User: The target is a group 1 truncated hemoglobin from Pseudomonadota: MTDKTLYERLGGAYAIATAADYLIDRLHTNATINNLNPKVKDFHSAQYKAGYKFMVTAWCIEATGGPKCYPGRDMFESHKHLSLTDYEFDVTAHEIRNTLYQLGVPPQEISEFMDIIERYRGKVLSRV

The starting antibody Fv, numbered sequentially along each chain, is: VH: QVQLVQSGAEVKKPGSSVKVSCKASGGTFSFYAVSWVRQAPGQGLEYLGWIFPIFDITKYNEKFKGRVTITADKSTSTAYMELSSLRSEDTAVYYCAREDFPSYTNEIEQYWGQGTMVTVSS VL: DVVMTQSPLSLPVTLGQPASISCRSSQSQNGLFQLLFLYWFQQRPGQSPRRLIYKASERDSGVPDRFSGSGSGTDFTLKISRVEAEDVGVYYCMQNHNDQPTFGQGTKLEIK

The predicted pose of the binder on its target:
Amino acid sequence: MTDKTLYERLGGAYAIATAADYLIDRLHTNATINNLNPKVKDFHSAQYKAGYKFMVTAWCIEATGGPKCYPGRDMFESHKHLSLTDYEFDVTAHEIRNTLYQLGVPPQEISEFMDIIERYRGKVLSRV
Amino acid sequence: QVQLVQSGAEVKKPGSSVKVSCKASGGTFSFYAVSWVRQAPGQGLEYLGWIFPIFDITKYNEKFKGRVTITADKSTSTAYMELSSLRSEDTAVYYCAREDFPSYTNEIEQYWGQGTMVTVSS
Amino acid sequence: DVVMTQSPLSLPVTLGQPASISCRSSQSQNGLFQLLFLYWFQQRPGQSPRRLIYKASERDSGVPDRFSGSGSGTDFTLKISRVEAEDVGVYYCMQNHNDQPTFGQGTKLEIK
């Protein structure tokens, strides 16, 4: 039993910022993700990268139970224009999981984080 | 290159407060954190706390919670550390350190200020 | 609180010879995240600290390759393969789990 949030177990805001920085670089260079969806590929251009890193970091801090700091639109509003598919979601989720594993995140925390990601599938795919 | 310039040395009486500034010059990429570390004469390094200005998130070393306040002014790229209820054992050099999270590389760059001597004496 | 214990605290070394500094964490680091936040710093006389090593073993930009870090769990080591005059100073390990960073006591490296 743990009374610490996932945010705390991941090491807090600095740790999450460090991990997110690494993750975003991997996502932006993932050829499978970029080739599957031209709108996603366009968003991965250098002109959006700085804002993307900030937004992902803020989202992860809040989604894992840290301070409310995410200033963006919810996952439905922020993704509805992309027309994402289940396959595209799965490829992205796989890259996220593999990145956390390579960073040395313990299996329990990886599983909990990926459960959070999965809960947003409906909104990200515009099913809600 | 980021350069950090800290405010000048201070001499303070016990029970008062000191506020040290840390001004950055040079580019910020996506966001940055500022940390504060002190070093008493002849002693090792001791962490005080840090701030992510863009997220408005601050964390303090529990030893100093209640006496330390860390703030930032994003418009001037300046961070501040204020230590209250000063004691003689707070005499130390106070350093700021900044970590930039660049938008196009994996590397988090780290920079240190020159240090600010704070002397607490009656 | 996580206590970081360095050994030795004073390290006299002959120029050109290797040096080794140990750092032990008071808490088991089964969590792989601890490697992500294990650092080594150098403070030359009269200067601000500078980071040498991050992620327990990765050299910071501009750090000579004679510096190397290793370790896992509770035990970490900084090695200098051939000590040079410019390496004189105090070396600190640090961990930053849960945004509660703690430094080791420091190891003063001196030339014999």

Reply: All structures and outcomes here come from computed models and interface scores, not from experiments.

User: Heavy-chain N106 in CDR-H3 rests against target D25. What does N106P do?

Reply: The variant is about level with the parent by the score, so the parent stays. Proline makes no lasting target contact, while light-chain L32 picks up target Q102. The D25 contact seems dispensable.

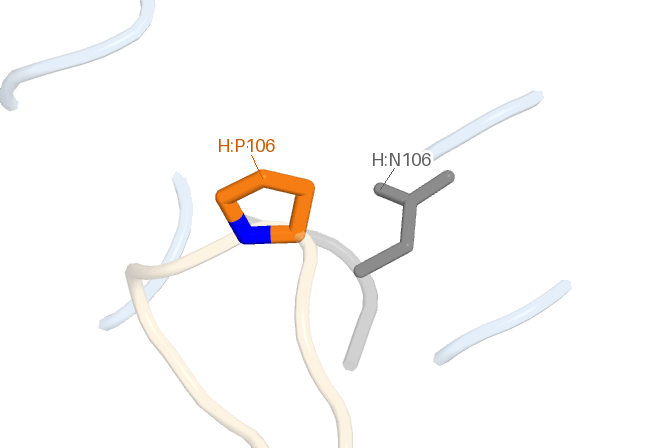
Heavy-chain N106P, with the old binder laid onto the new pose, the old side chain gray and the new orange; target residues, otherwise blue, are too distant to appear. Dashes in these pictures mark polar contacts in a single prediction; a bond that most other predictions lack is treated as absent in the text.

User: What about heavy-chain I57D and F101Y with light-chain L32Y?

Reply: Heavy-chain I57 touches target A13, I61 and P67, heavy-chain F101 touches target Y14 and A17, and light-chain L32 grazes target L103 through P106. This variant is far inferior by the score and is dropped. No reliable pose emerges. Putting aspartate against a nonpolar patch may be costly, but no mutation is isolated.

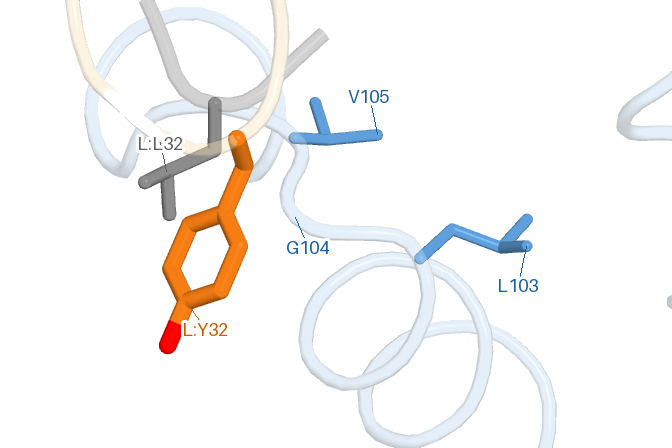
Light-chain L32Y, laid onto the parent's pose, beside target L103, G104 and V105.

User: How does heavy-chain F101L fare with light-chain N30R and N96L?

Reply: Heavy-chain F101 lies against target Y14 and A17. In the light chain, N30 has no stable contact and N96 only brushes target Y14. The combination is superior by the score and becomes the parent. Light-chain R30 reaches target G104 and P106, light-chain L96 settles against target Y14, and heavy-chain L101 keeps only Y14. The added packing may explain the gain, though the mutations cannot be credited separately.

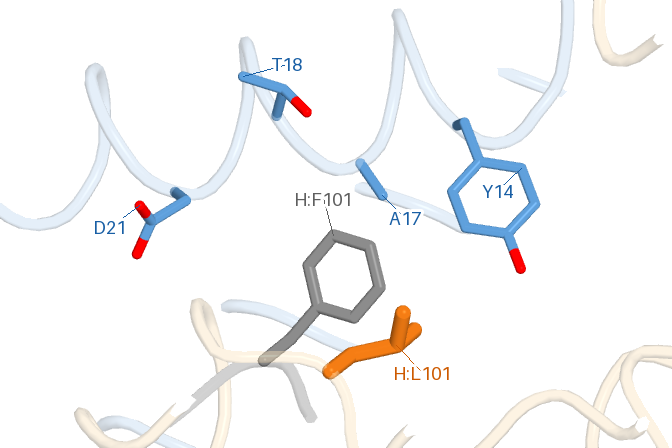
Heavy-chain F101L with target Y14, A17, T18 and D21.

User: And light-chain L32I, N98D and D99N together?

Reply: L32 now contacts target Q102 and L103, with a backbone-to-backbone hydrogen bond to L103. N98 skims target E8 and G11. D99 sits against target G12 and A13 and hydrogen-bonds to the backbone of A13 and Y14. By the score the variant is far inferior, and the parent stays. Its placement is too uncertain for contacts to explain why.

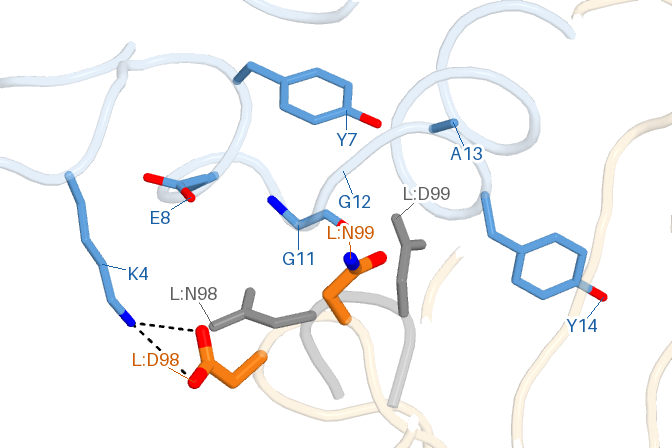
Light-chain D99N and N98D near target E8, G11, G12, A13 and Y14.

User: Heavy-chain F55 in CDR-H2 covers target F54, T57 and A58. What happens with F55S?

Reply: It is far inferior by the score and is not kept. The model finds no convincing pose. Serine is probably too small and polar to cover this largely nonpolar helix face.

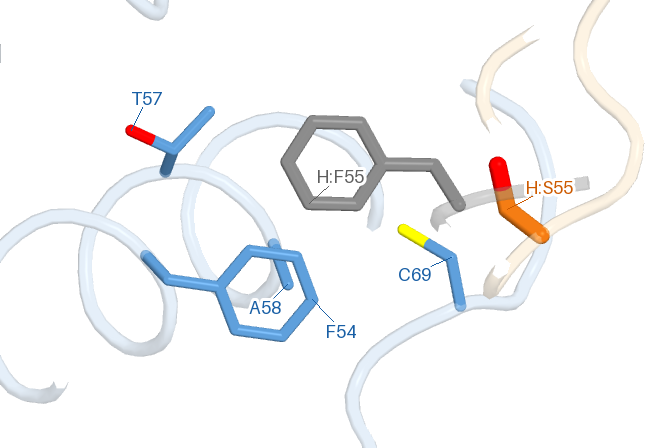
Heavy-chain F55S with target F54, T57, A58 and C69.

User: What if light-chain D99, which bonds to the backbone of target A13 and Y14, takes the mutation D99Q?

Reply: The result is inferior by the score, leaving the parent in place. Glutamine touches target G11 and G12 but loses both hydrogen bonds. Backbone NH groups at the start of a helix often welcome a carboxylate, so a neutral amide probably suits this spot less well.

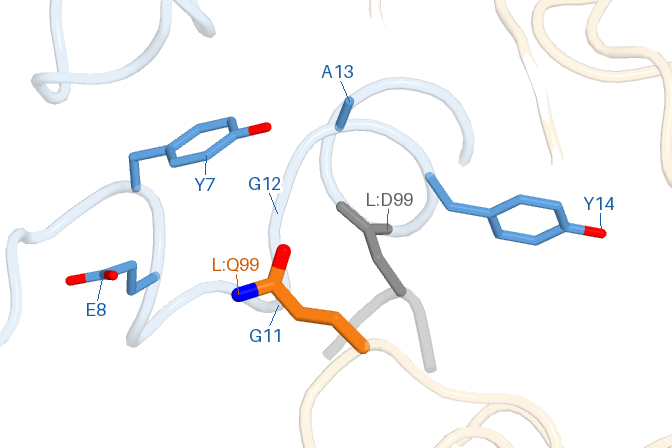
Light-chain D99Q with target G11, G12, A13 and Y14.

User: How about heavy-chain F52R with light-chain L32T and D99P?

Reply: Heavy-chain F52 leans on target A13 and Y14, light-chain L32 on target Q102 and L103, and light-chain D99 bonds to the target backbone. Far inferior by the score, this variant is set aside. It has no dependable pose. Proline cannot reproduce aspartate's hydrogen bonds, but either other mutation could also contribute.

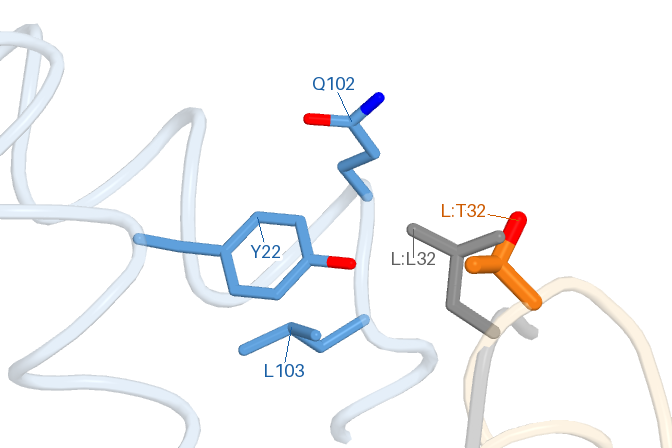
Light-chain L32T, laid onto the parent's pose, near target Y22, Q102 and L103.

User: What comes of heavy-chain F31I and S103Y plus light-chain L36Y?

Reply: The original residues touch target F54, D21 and Y22, respectively. The variant is inferior by the score and is dropped. Heavy-chain I31 keeps its contact, while heavy-chain Y103 meets target D21, A50 and K53 and hydrogen-bonds to target T57 and the A17 backbone. Light-chain Y36 loses target Y22 and only grazes L103. That loss may matter, but given the gains, the contacts do not readily explain the result.

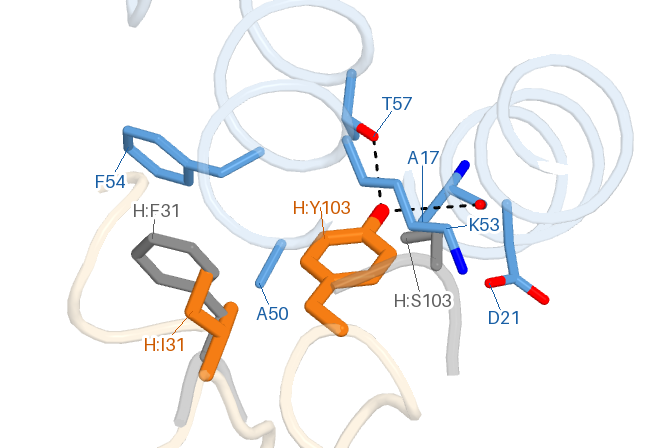
Heavy-chain S103Y and F31I, with the old binder laid onto the new pose, near target A17, D21, F54 and T57.

User: And heavy-chain Y104E with light-chain L36M and F37Y?

Reply: Heavy-chain Y104 contacts target F54, light-chain L36 target Y22, and light-chain F37 target Y14 and A15. By the score this combination is inferior, so the parent stays. Heavy-chain E104 shifts to target Y22, and light-chain M36 to target T18 and L103. Light-chain Y37 bonds to the backbone of target A15 but leaves Y14. Lost aromatic packing is a plausible cause.

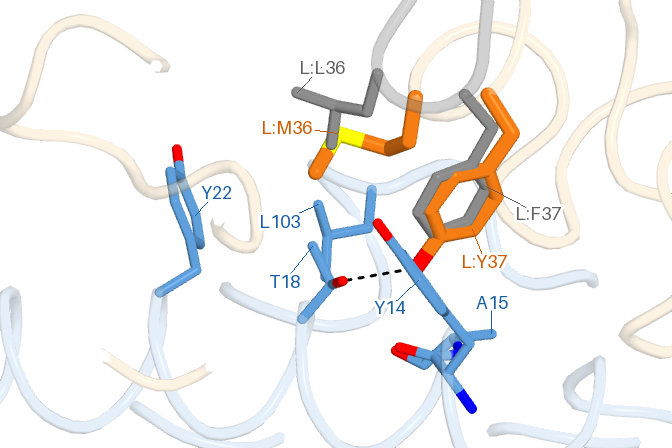
Light-chain F37Y and L36M with target Y14, A15, T18, Y22 and L103.

User: What does light-chain D99E do, given the aspartate's backbone bonds to target A13 and Y14?

Reply: The score is essentially unchanged, and aspartate stays. Glutamate preserves both bonds while touching target G11 and G12. Compared with glutamine, this suggests that the carboxylate matters more than side-chain length.

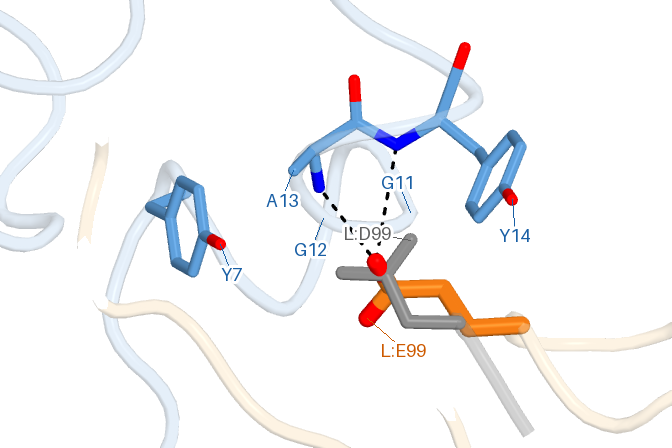
Light-chain D99E with target G11, G12, A13 and Y14.

User: And light-chain D99V, at that same backbone site?

Reply: Valine is far inferior by the score and is not adopted. The antibody cannot be placed with confidence. A branched, nonpolar side chain presumably leaves the target's NH groups without a partner.

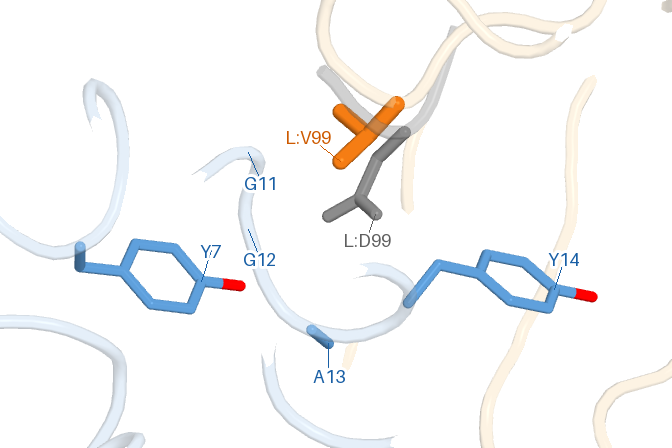
Light-chain D99V near target G12, A13 and Y14.

User: Heavy-chain E99 in CDR-H3 only brushes target Y14 in this parent. What about E99D?

Reply: This variant is superior by the score and becomes the parent. Heavy-chain D99 hydrogen-bonds to target Y14, probably because the shorter side chain positions its carboxylate better. Nearby, heavy-chain P102 replaces S103 against target D21, and heavy-chain Y104 gains target A50.

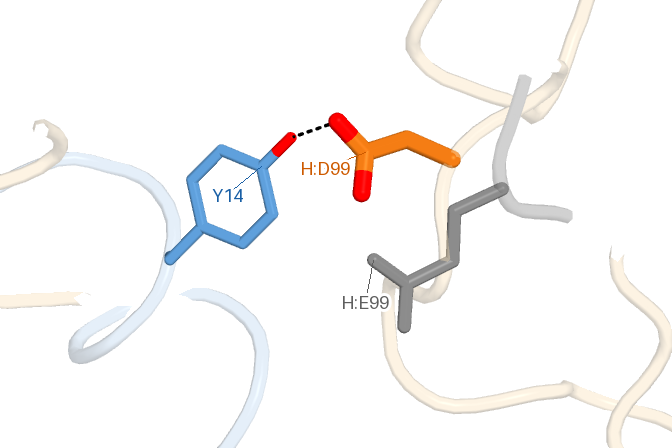
Heavy-chain E99D with target Y14.

User: Heavy-chain F31 in CDR-H1 lies against target F54. How does F31N compare?

Reply: The two are comparable by the score, and the parent keeps phenylalanine. Asparagine still touches target F54, so an aromatic ring appears unnecessary here.

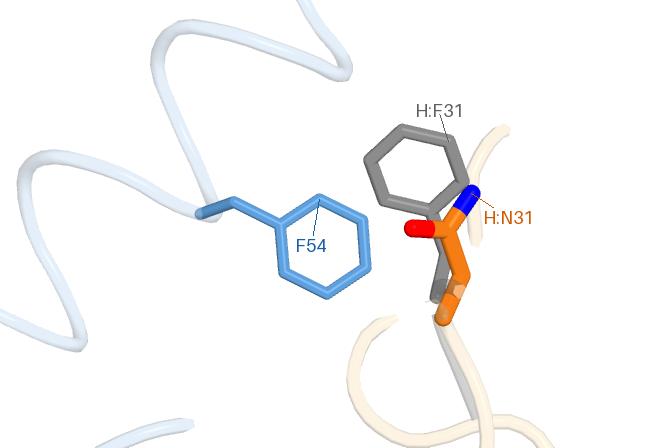
Heavy-chain F31N with target F54.

User: What about heavy-chain F31K and L101F with light-chain L96F?

Reply: Heavy-chain F31 touches target F54, and both leucines touch target Y14. The variant is far inferior by the score and is discarded. Lysine makes no persistent contact, while both new phenylalanines meet target Y14 and light-chain Y39 hydrogen-bonds to it. The lost contact or crowding around that tyrosine could be responsible.

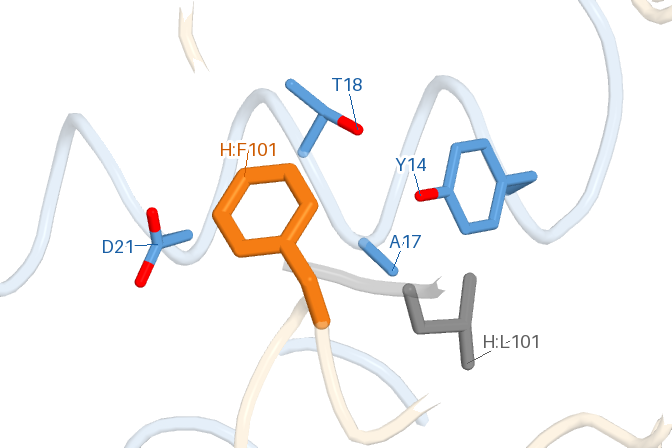
Heavy-chain L101F with target Y14, A17, T18 and D21.

User: Light-chain F37 in CDR-L1 covers target Y14, A15 and T18. What does F37S do?

Reply: By the score it is inferior, so phenylalanine stays. Serine loses those contacts, probably because it is too short. A new salt bridge between light-chain K55 and target D21 apparently does not compensate.

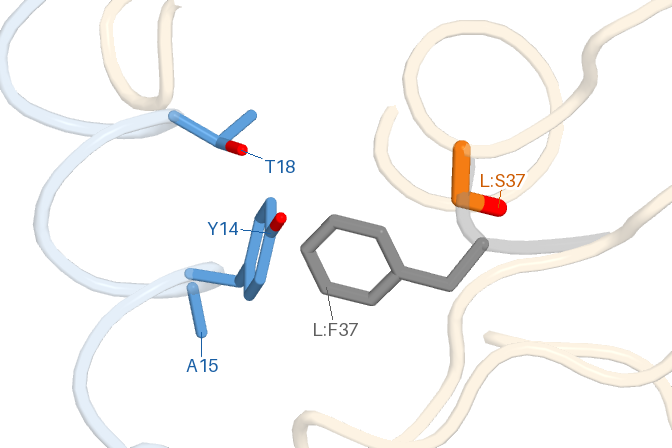
Light-chain F37S with target Y14, A15 and T18.

User: Light-chain L32 rests on target Q102 and L103 and bonds to the latter's backbone. How does L32D fare?

Reply: It comes out far inferior by the score, and the parent stands. Aspartate only skims target L103 and G104, and the backbone bond disappears. Leucine's nonpolar packing likely holds the loop in position for that bond.

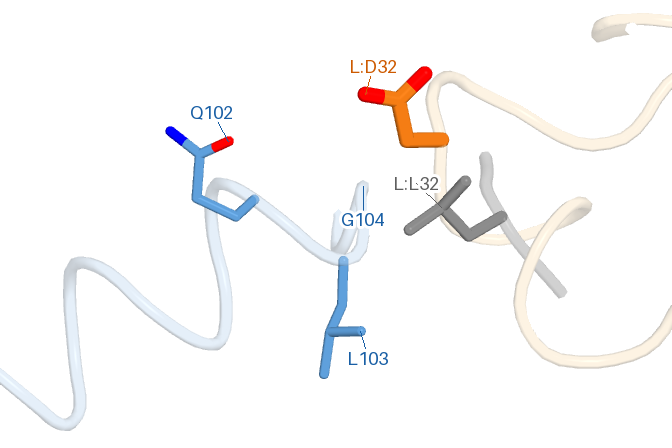
Light-chain L32D with target Q102, L103 and G104.

User: Heavy-chain L101 touches target Y14. What does L101F do alone?

Reply: Alone it is superior by the score and is carried forward. Phenylalanine keeps target Y14, and heavy-chain Y104 gains a hydrogen bond to the backbone of target A17, although heavy-chain I57 loses target C69 and heavy-chain P102 loses target D21. The ring may seat CDR-H3 better. The earlier triple containing L101F therefore probably suffers from its other mutations or from their combination with it.

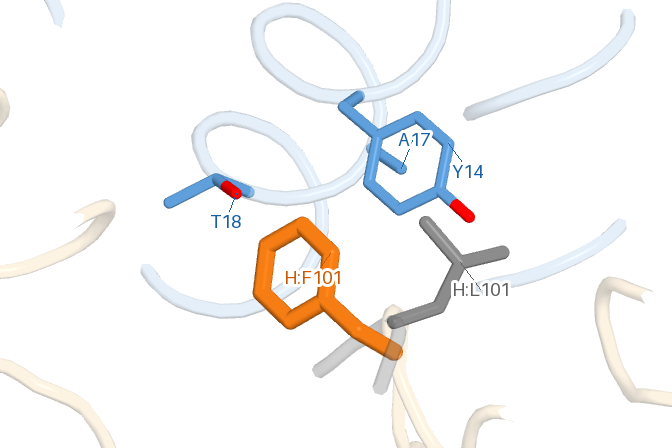
Heavy-chain L101F with target Y14, A17 and T18.

User: Which design ranks highest overall, and what does this target want?

Reply: The highest-ranked design is: VH: QVQLVQSGAEVKKPGSSVKVSCKASGGTFSFYAVSWVRQAPGQGLEYLGWIFPIFDITKYNEKFKGRVTITADKSTSTAYMELSSLRSEDTAVYYCARDDFPSYTNEIEQYWGQGTMVTVSS VL: DVVMTQSPLSLPVTLGQPASISCRSSQSQRGLFQLLFLYWFQQRPGQSPRRLIYKASERDSGVPDRFSGSGSGTDFTLKISRVEAEDVGVYYCMQLHNDQPTFGQGTKLEIK

It carries heavy-chain E99D and light-chain N30R and N96L, with heavy-chain F101 as in the start. It is far superior to the start by the score, and its predicted interface is moderately confident.

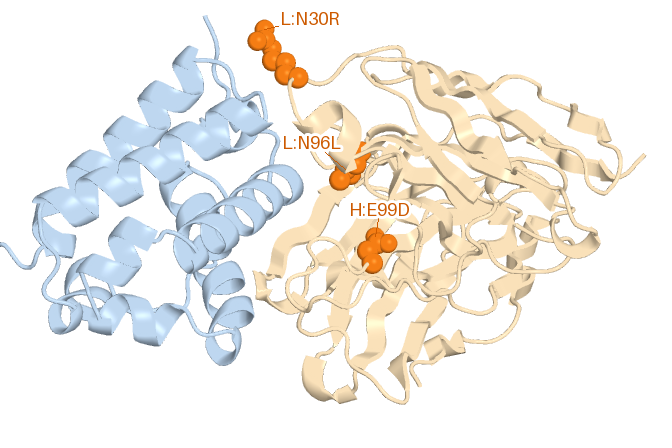
The final complex, with the target pale blue, the binder pale orange and side chains that differ from the start as orange spheres.

The predictions favor nonpolar packing around target Y14, with phenylalanine at heavy-chain 101 and light-chain 37. Light-chain L96 joins them and light-chain R30 reaches target G104 and P106, though neither has a separately established benefit. Aspartate is preferred to glutamate at heavy-chain 99, even though its bond to target Y14 is not evident in the final model.

They also favor a large nonpolar side chain at heavy-chain 55 against target F54, T57 and A58, leucine at light-chain 32 against target Q102 and L103, and a carboxylate at light-chain 99 for the backbone of target A13 and Y14. Heavy-chain Y104 makes broad contacts, but is never varied alone. Heavy-chain 31 tolerates asparagine, and heavy-chain 106 proline.

The predictions argue against serine at heavy-chain 55 or light-chain 37, aspartate at light-chain 32, and uncharged replacements at light-chain 99.